The target was the TipAS antibiotic-recognition domain-containing protein from Streptomycetaceae.

Target sequence: MKFWGSKKKLPTPTEDAAVAARLVEGWFRSMDPSAAADLTRRWEQSGRLDPDEARRFAAWHRERVRLYMLNATTSDGPSTQRGSPEDFERFRTEALSVAEDLGALGRWLKAEGYE

Starting nanobody, numbered sequentially along the chain: QVQLQESGGGLVQPGGSLRLSCAASGDFILLEKVGWYRQSPGKQRELVATISLDGSTYHVYSVKGRFTISRENAKNAWYLQMNSLKPEDTGVYYCHALDFKGRESWGQGTQVTVSS

Modelled complex:
């Protein structure tokens, strides 16, 4: 059966890698700057994580998935001032965007052999 | 968009205490790192303290042992307990948030004045 207005193509490994790179760099920014300096330098030089770094980043990813599930399933969400249907839709759009990034990161971790 | 609102600033004598609060609202789901910065007149804004989503904290040396940052993830709020205040702590205090995508948000600032 043919579907008119075909679904958007599934994310490619190149698209997932771009998302993952932004999230790796976000992970560095979430650390104490002194802790991040060597990681940032190595990442900029190679585009890869060593086994210890990869394990730590995979753990970081798993915790964000857990926290996302908690926040996305609560009746109040992470915002305390959401009151209109438009406010709810903006929150929902943000939640879906974060879920897409978490998914891209999960696929990238597997593809790189880090998990 | 994340909106941040500070409260709790004011005038206090040296040795006194204040507690600053920041409330986040708007379109967000994960705030990776939140914290407080301050700015004295004629100086650059400086980091005071941060707390990560997983509870890890950092305090700049000049406030370590006197200030304590804390966070209530369920309320999307964080706090700076400021004890043993000194005149050099005077300035405008800004709450700050870094979200999961690396976007930064700032509050409008609350004045803290430590004077006899």
């Amino acid at each position: 059966m043919k579907f008119w207005g075909s679904k958007k193509k599934l994310p490619t490994p190149t698209e997932d890698a771009a998302v993952a790179a932004r999230l790796v760099e976000g992970w560095f920014r979430s650390m104490d700057p002194s802790a991040a300096a060597d990681l940032t330098r190595r990442w900029e030089q190679s585009g890869r994580l060593d086994p210890d770094e990869a394990r730590r980043f995979a753990a970081w990813h798993r915790e964000r998935v857990r926290l996302y599930m908690l926040n996305a399933t609560t009746s109040d969400g992470p915002s305390t001032q959401r009151g209109s249907p438009e406010d709810f839709e903006r929150f929902r759009t943000e939640a879906l965007s974060v879920a897409e990034d978490l998914g891209a990161l999960g696929r990238w971790l597997k593809a790189e052999g880090y998990e | 968009q994340v909106q941040l609102q500070e409260s709790g600033g004011g005038l206090v004598q040296p040795g006194g205490s204040l507690r600053l609060s920041c409330a986040a609202s708007g379109d967000f789901i994960l705030l990776e790192k939140v914290g407080w910065y301050r700015q004295s007149p004629g100086k650059q804004r400086e980091l005071v303290a941060t707390i990560s989503l997983d509870g890890s904290t950092y305090h700049v040396y000049s406030v370590k042992g006197r200030f304590t940052i804390s966070r209530e993830n369920a309320k999307n709020a964080w706090y700076l307990q400021m004890n043993s205040l000194k005149p050099e702590d005077t300035g405008v205090y800004y709450c700050h948030a870094l979200d999961f995508k690396g976007r930064e948000s700032w509050g409008q600032g609350t004045q803290v004045t430590v004077s006899s």

All structures and binding changes here were computed predictions, not experimental observations.

## Mutant 1: Glu32 and Leu98

Replacing glutamate 32 with threonine and leucine 98 with asparagine was predicted to reduce affinity sharply from the starting design. In CDR1, Glu32 had rested against the target's Trp60 and formed a salt bridge with its Arg64, while Leu98 in CDR3 only grazed the target. The mutant could not be placed reliably, perhaps because threonine lacks glutamate's charge and reach.

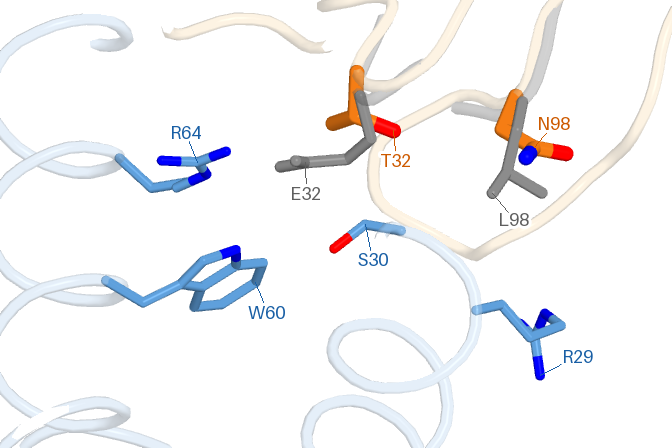
Glutamate 32 to threonine and leucine 98 to asparagine, overlaid on the earlier pose near target Arg29, Trp60 and Arg64, with old side chains gray, new ones orange and target residues blue. These views use one predicted model apiece and draw its polar contacts as dashes; the description keeps to bonds found in a majority of the models.

## Mutant 2: Ile29

The isoleucine 29 to valine mutant was expected to bind more weakly than the starting design. Ile29 in CDR1 had nestled among the target's Tyr68, Ala72, Phe91, Ala95 and Val98, its backbone hydrogen-bonding to Asn71. Valine held no lasting contact and the binder shifted, suggesting that this hydrophobic pocket needed isoleucine's extra carbon.

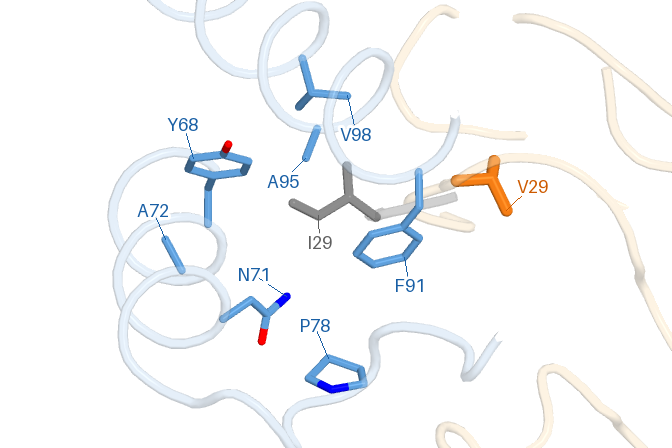
Isoleucine 29 to valine, with target Tyr68, Phe91 and Val98.

## Mutant 3: Glu32 and Phe100

With glutamate 32 changed to tryptophan and phenylalanine 100 to valine, the modelled binder bound far more weakly than the starting design. Phe100 in CDR3 had lain against the target's Leu23, Trp60, Arg64, Val98 and Leu102. No dependable pose emerged, and either shrinking this side chain or losing Glu32's charge could have been responsible.

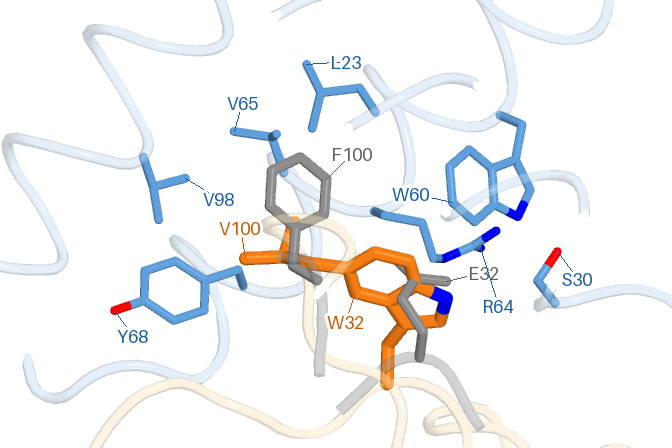
Glutamate 32 to tryptophan and phenylalanine 100 to valine, with target Leu23, Trp60 and Arg64.

## Mutant 4: Tyr58 and Phe100

Here, tyrosine 58 to asparagine and phenylalanine 100 to leucine raised predicted binding. Position 58 in CDR2 only brushed the target's Asp32, before and after. Leu100 touched less than phenylalanine had, retaining target Arg64 and Val98, but neighbouring Lys101 gained packing against the target's Val98 and Asp101. The smaller side chain may have let CDR3 settle, though neither replacement was tested alone. This became the best design so far.

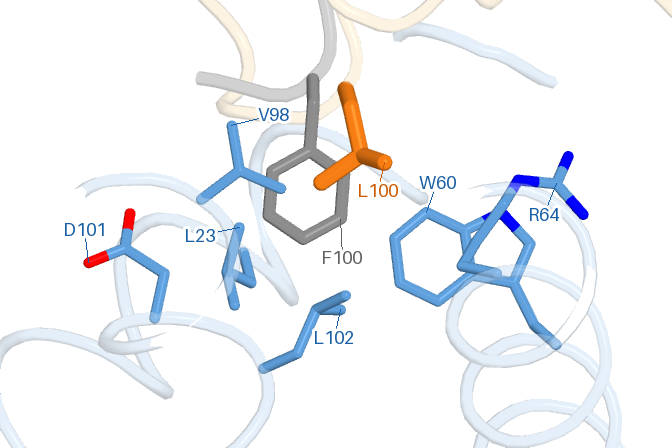
Phenylalanine 100 to leucine, with target Trp60, Arg64 and Val98.

## Mutant 5: Ile29 and Leu98

After isoleucine 29 was changed to tyrosine and leucine 98 to phenylalanine, computed affinity fell far below the best design so far. Tyr29 stayed in the pocket and hydrogen-bonded to the target's Tyr68, Asn71 and Ala72, while Phe98 lay against its Gly26 and Arg29. These contacts did not explain the drop, although burying a bulky, polar-tipped ring can be costly.

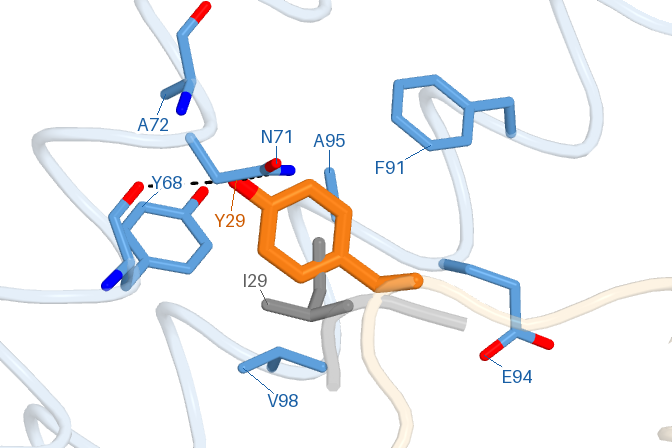
Isoleucine 29 to tyrosine, with target Tyr68, Asn71, Ala72 and Phe91.

## Mutant 6: Lys33 and Ser52

Lysine 33 to glutamine with serine 52 to asparagine appeared neutral for predicted binding. Gln33 in CDR1 kept lysine's hydrogen bond to the backbone of target Arg29, and both new amides bonded to the backbone of target Ser30. Ile29's bond to target Asn71 disappeared, possibly offsetting the gains. The pair was not kept.

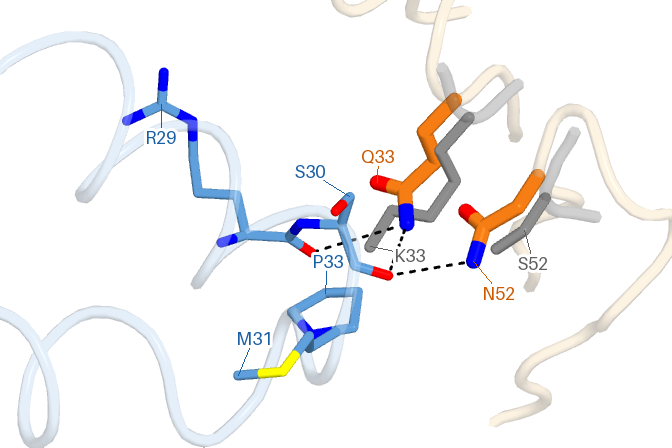
Lysine 33 to glutamine and serine 52 to asparagine, with target Arg29 and Ser30.

## Mutant 7: Gly26 and Phe28

Glycine 26 to proline and phenylalanine 28 to serine, both in CDR1, were predicted to reduce affinity relative to the best design so far. Phe28 had leaned on the target's Pro78, whereas Ser28 met its Phe91 in a shifted pose. The binder's Asp27 switched its salt bridge from target Arg90 to Arg82, and Ile29 left target Tyr68. A stiffer backbone or the missing ring may have displaced the loop.

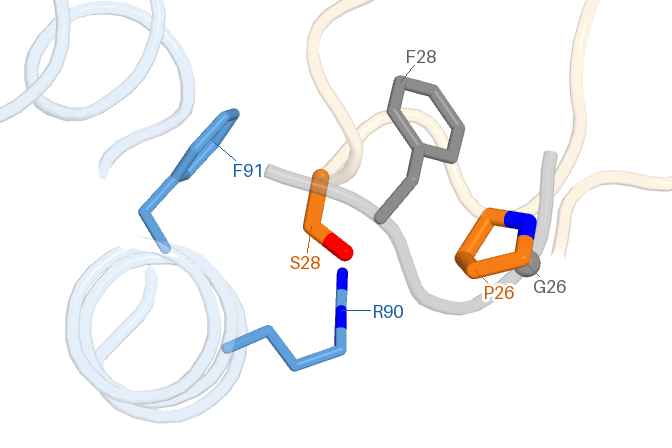
Glycine 26 to proline and phenylalanine 28 to serine near target Arg90 and Phe91, with the old binder overlaid on the new pose.

## Mutant 8: Ile29 and Gly102

The mutant combining isoleucine 29 to alanine with glycine 102 to histidine was expected to bind much more weakly than the best design so far. No convincing pose was found. Alanine presumably underfilled the pocket, and histidine added bulk in CDR3 where Gly102's backbone had hydrogen-bonded to the target's Arg29.

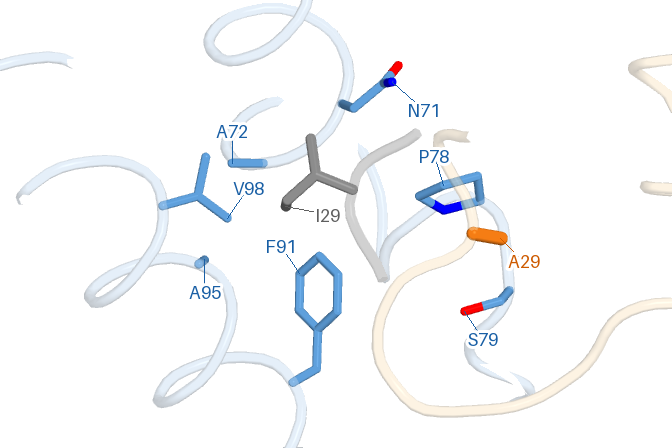
Isoleucine 29 to alanine, overlaid on the earlier pose near target Ala72, Phe91 and Val98.

## Mutant 9: Leu53

With leucine 53 changed to glutamate, the modelled binder bound about as strongly as the best design so far. Leu53 in CDR2 had only skimmed the target's Arg64 and Leu67. Glutamate packed against Leu67 but approached the like-charged target Glu63, effects that may have cancelled. Leucine stayed.

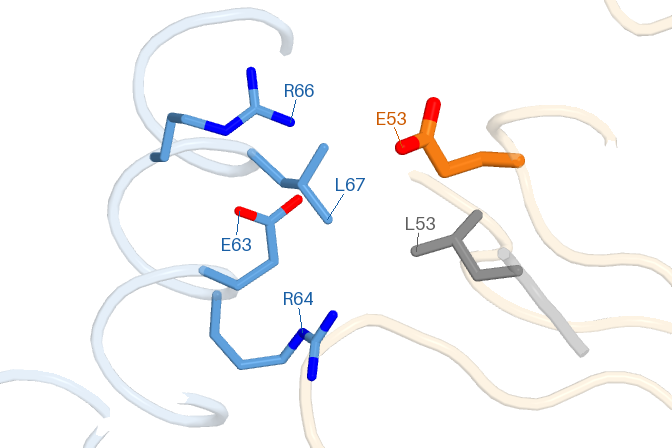
Leucine 53 to glutamate, with target Glu63, Arg64 and Leu67.

## Mutant 10: Phe28 and Ile29

Here, phenylalanine 28 to tyrosine and isoleucine 29 to leucine lowered predicted binding. Tyr28 gave up the packing on target Pro78. Leu29 still reached the target's Tyr68, Phe91 and Val98 but missed Ala72, Ala95 and the bond to Asn71. Leucine matches isoleucine in size, so branching may have mattered, though the tyrosine could share the blame.

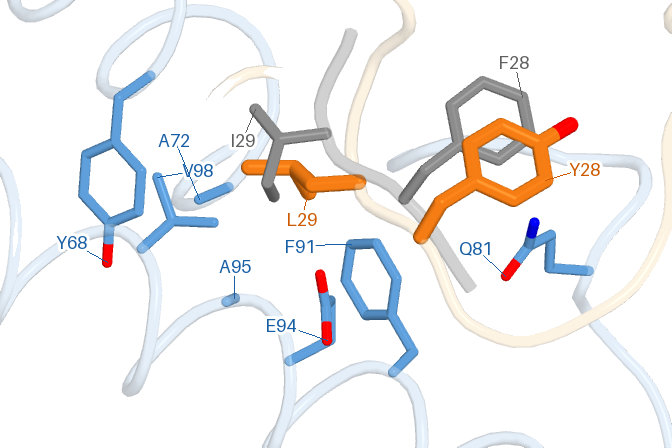
Phenylalanine 28 to tyrosine and isoleucine 29 to leucine, with target Tyr68, Gln81 and Phe91.

## Mutant 11: Gly26 and Phe28

Following glycine 26 to asparagine and phenylalanine 28 to isoleucine, computed affinity decreased steeply. Asn26 barely reached the target's Arg90, and Ile28 found no stable partner. The binder shifted, with Asp27 trading its Arg90 salt bridge for hydrogen bonds to target Ser79 and Ile29 losing target Tyr68. As in mutant 7, the original residues seemed to help position CDR1.

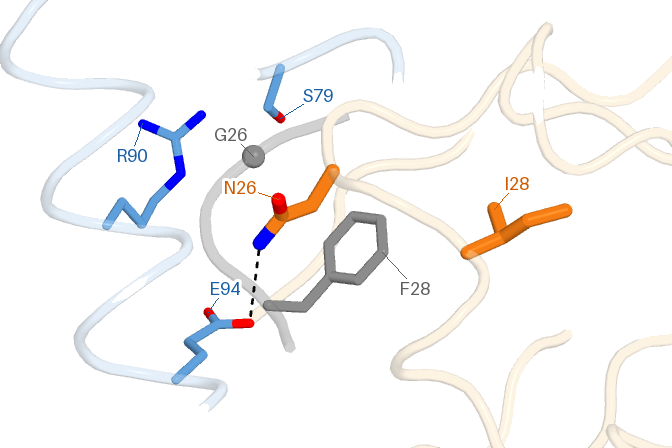
Glycine 26 to asparagine and phenylalanine 28 to isoleucine near target Ser79 and Arg90, with the old binder overlaid on the new pose.

## Mutant 12: Gly102

Glycine 102 to lysine appeared to compromise predicted binding severely. Glycine's backbone had bonded to the target's Arg29, but the mutant had no trustworthy pose. Together with the histidine in mutant 8, this suggested little room for a side chain, or a backbone turn that favored glycine.

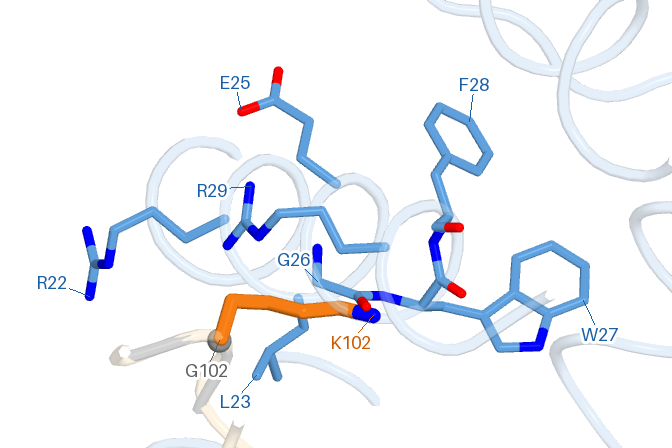
Glycine 102 to lysine, overlaid on the earlier pose near target Glu25, Gly26 and Arg29.

## Mutant 13: Glu32 and Lys33

Glutamate 32 to leucine and lysine 33 to glutamate were predicted to reduce affinity greatly compared with the best design so far. The pose again became uncertain. Leucine could not form the salt bridge to target Arg64, and glutamate could not donate lysine's hydrogen bond to the backbone of target Arg29. Either loss might have contributed.

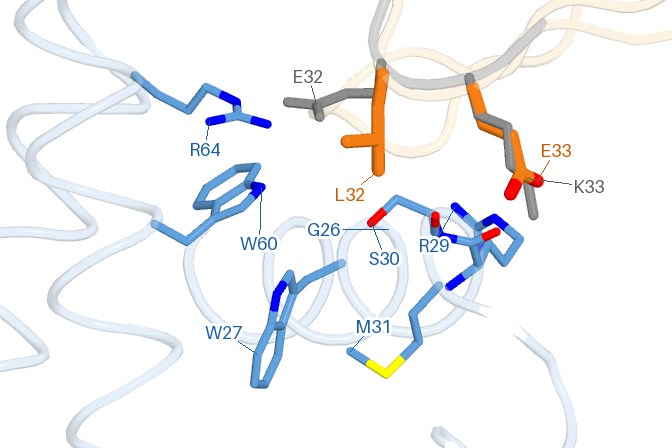
Glutamate 32 to leucine and lysine 33 to glutamate, overlaid on the earlier pose near target Arg29, Trp60 and Arg64.

## Mutant 14: Glu104

The glutamate 104 to aspartate mutant was expected to bind more strongly than the best design so far. Glu104 in CDR3 had hardly touched the target's Arg29, whereas aspartate formed a salt bridge with it. The shorter side chain probably held the same charge in a better position. This became the best design so far.

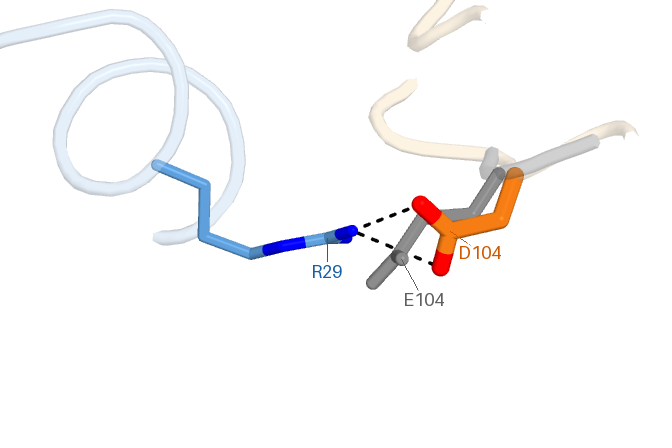
Glutamate 104 to aspartate, with target Arg29.

## Mutant 15: Lys33 and Ser56

With lysine 33 changed to serine and serine 56 to lysine, the modelled binder bound more strongly than mutant 14. Ser33 lost the bond to target Arg29 but stayed against target Ser30. In CDR2, where Ser56 had no steady partner, lysine packed on the target's Met31 and hydrogen-bonded to its backbone. Glu32 also gained hydrogen bonds to target Ser30 and Trp60. Credit could not be divided between the replacements, and both entered the best design so far.

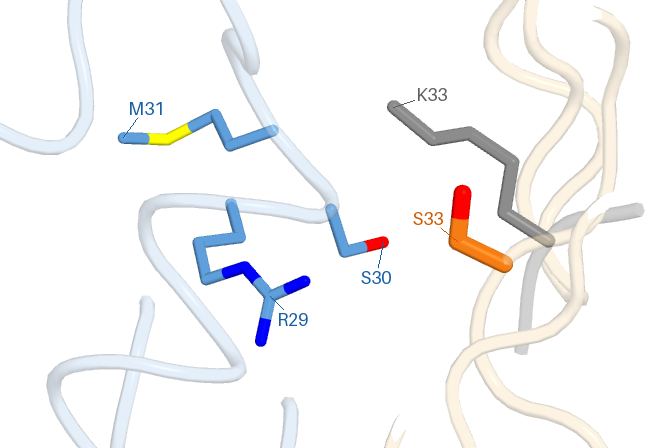
Lysine 33 to serine, with target Arg29, Ser30 and Met31.

## Mutant 16: Lys101

Here, lysine 101 to tyrosine lowered predicted binding sharply. Lys101 in CDR3 had formed a salt bridge with the target's Asp101, hydrogen-bonded to its Ser97 and packed on its Val98. Tyrosine touched target Arg22 and Leu23 and hydrogen-bonded to Asp101, but apparently could not make up for the lost charge pair and the Ser97 and Val98 contacts.

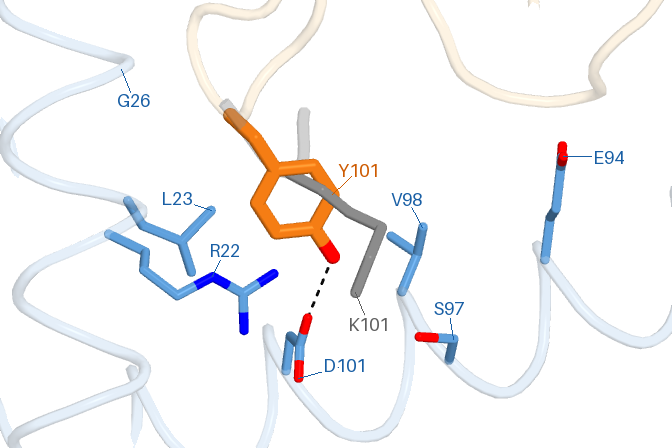
Lysine 101 to tyrosine, with target Arg22, Ser97 and Asp101.

## What the predictions favored

The best design overall was mutant 15, carrying Ser33, Lys56, Asn58, Leu100 and Asp104. It had a confidently modelled interface and was predicted to bind far better than the starting nanobody.

Final sequence: QVQLQESGGGLVQPGGSLRLSCAASGDFILLESVGWYRQSPGKQRELVATISLDGKTNHVYSVKGRFTISRENAKNAWYLQMNSLKPEDTGVYYCHALDLKGRDSWGQGTQVTVSS

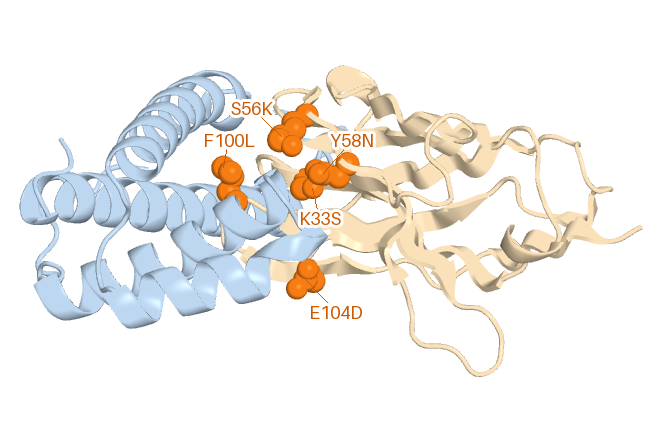
The final complex, with the target pale blue, the binder pale orange and side chains that differ from the start as orange spheres.

The predictions favored hydrophobic side chains that fitted their sites: isoleucine at binder position 29, in the pocket lined by target Tyr68, Phe91 and Val98, and leucine at 100, against target Trp60, Arg64 and Val98. Around these, the binder's Asp27, Glu32 and Asp104 paired with the target's Arg90, Arg64 and Arg29, respectively, while its Lys101 and Arg103 met target Asp101 and Glu94. Lys56 and Asn58 donated hydrogen bonds to the backbone of target Met31, and binder positions 33 and 53 allowed some variety.

The clearest things to avoid, each tested alone, were shortening the binder's Ile29, swapping Lys101 for an aromatic ring and putting a large side chain at Gly102. Paired replacements also argued, less directly, for keeping Glu32's charge and leaving Gly26 and Phe28 in place.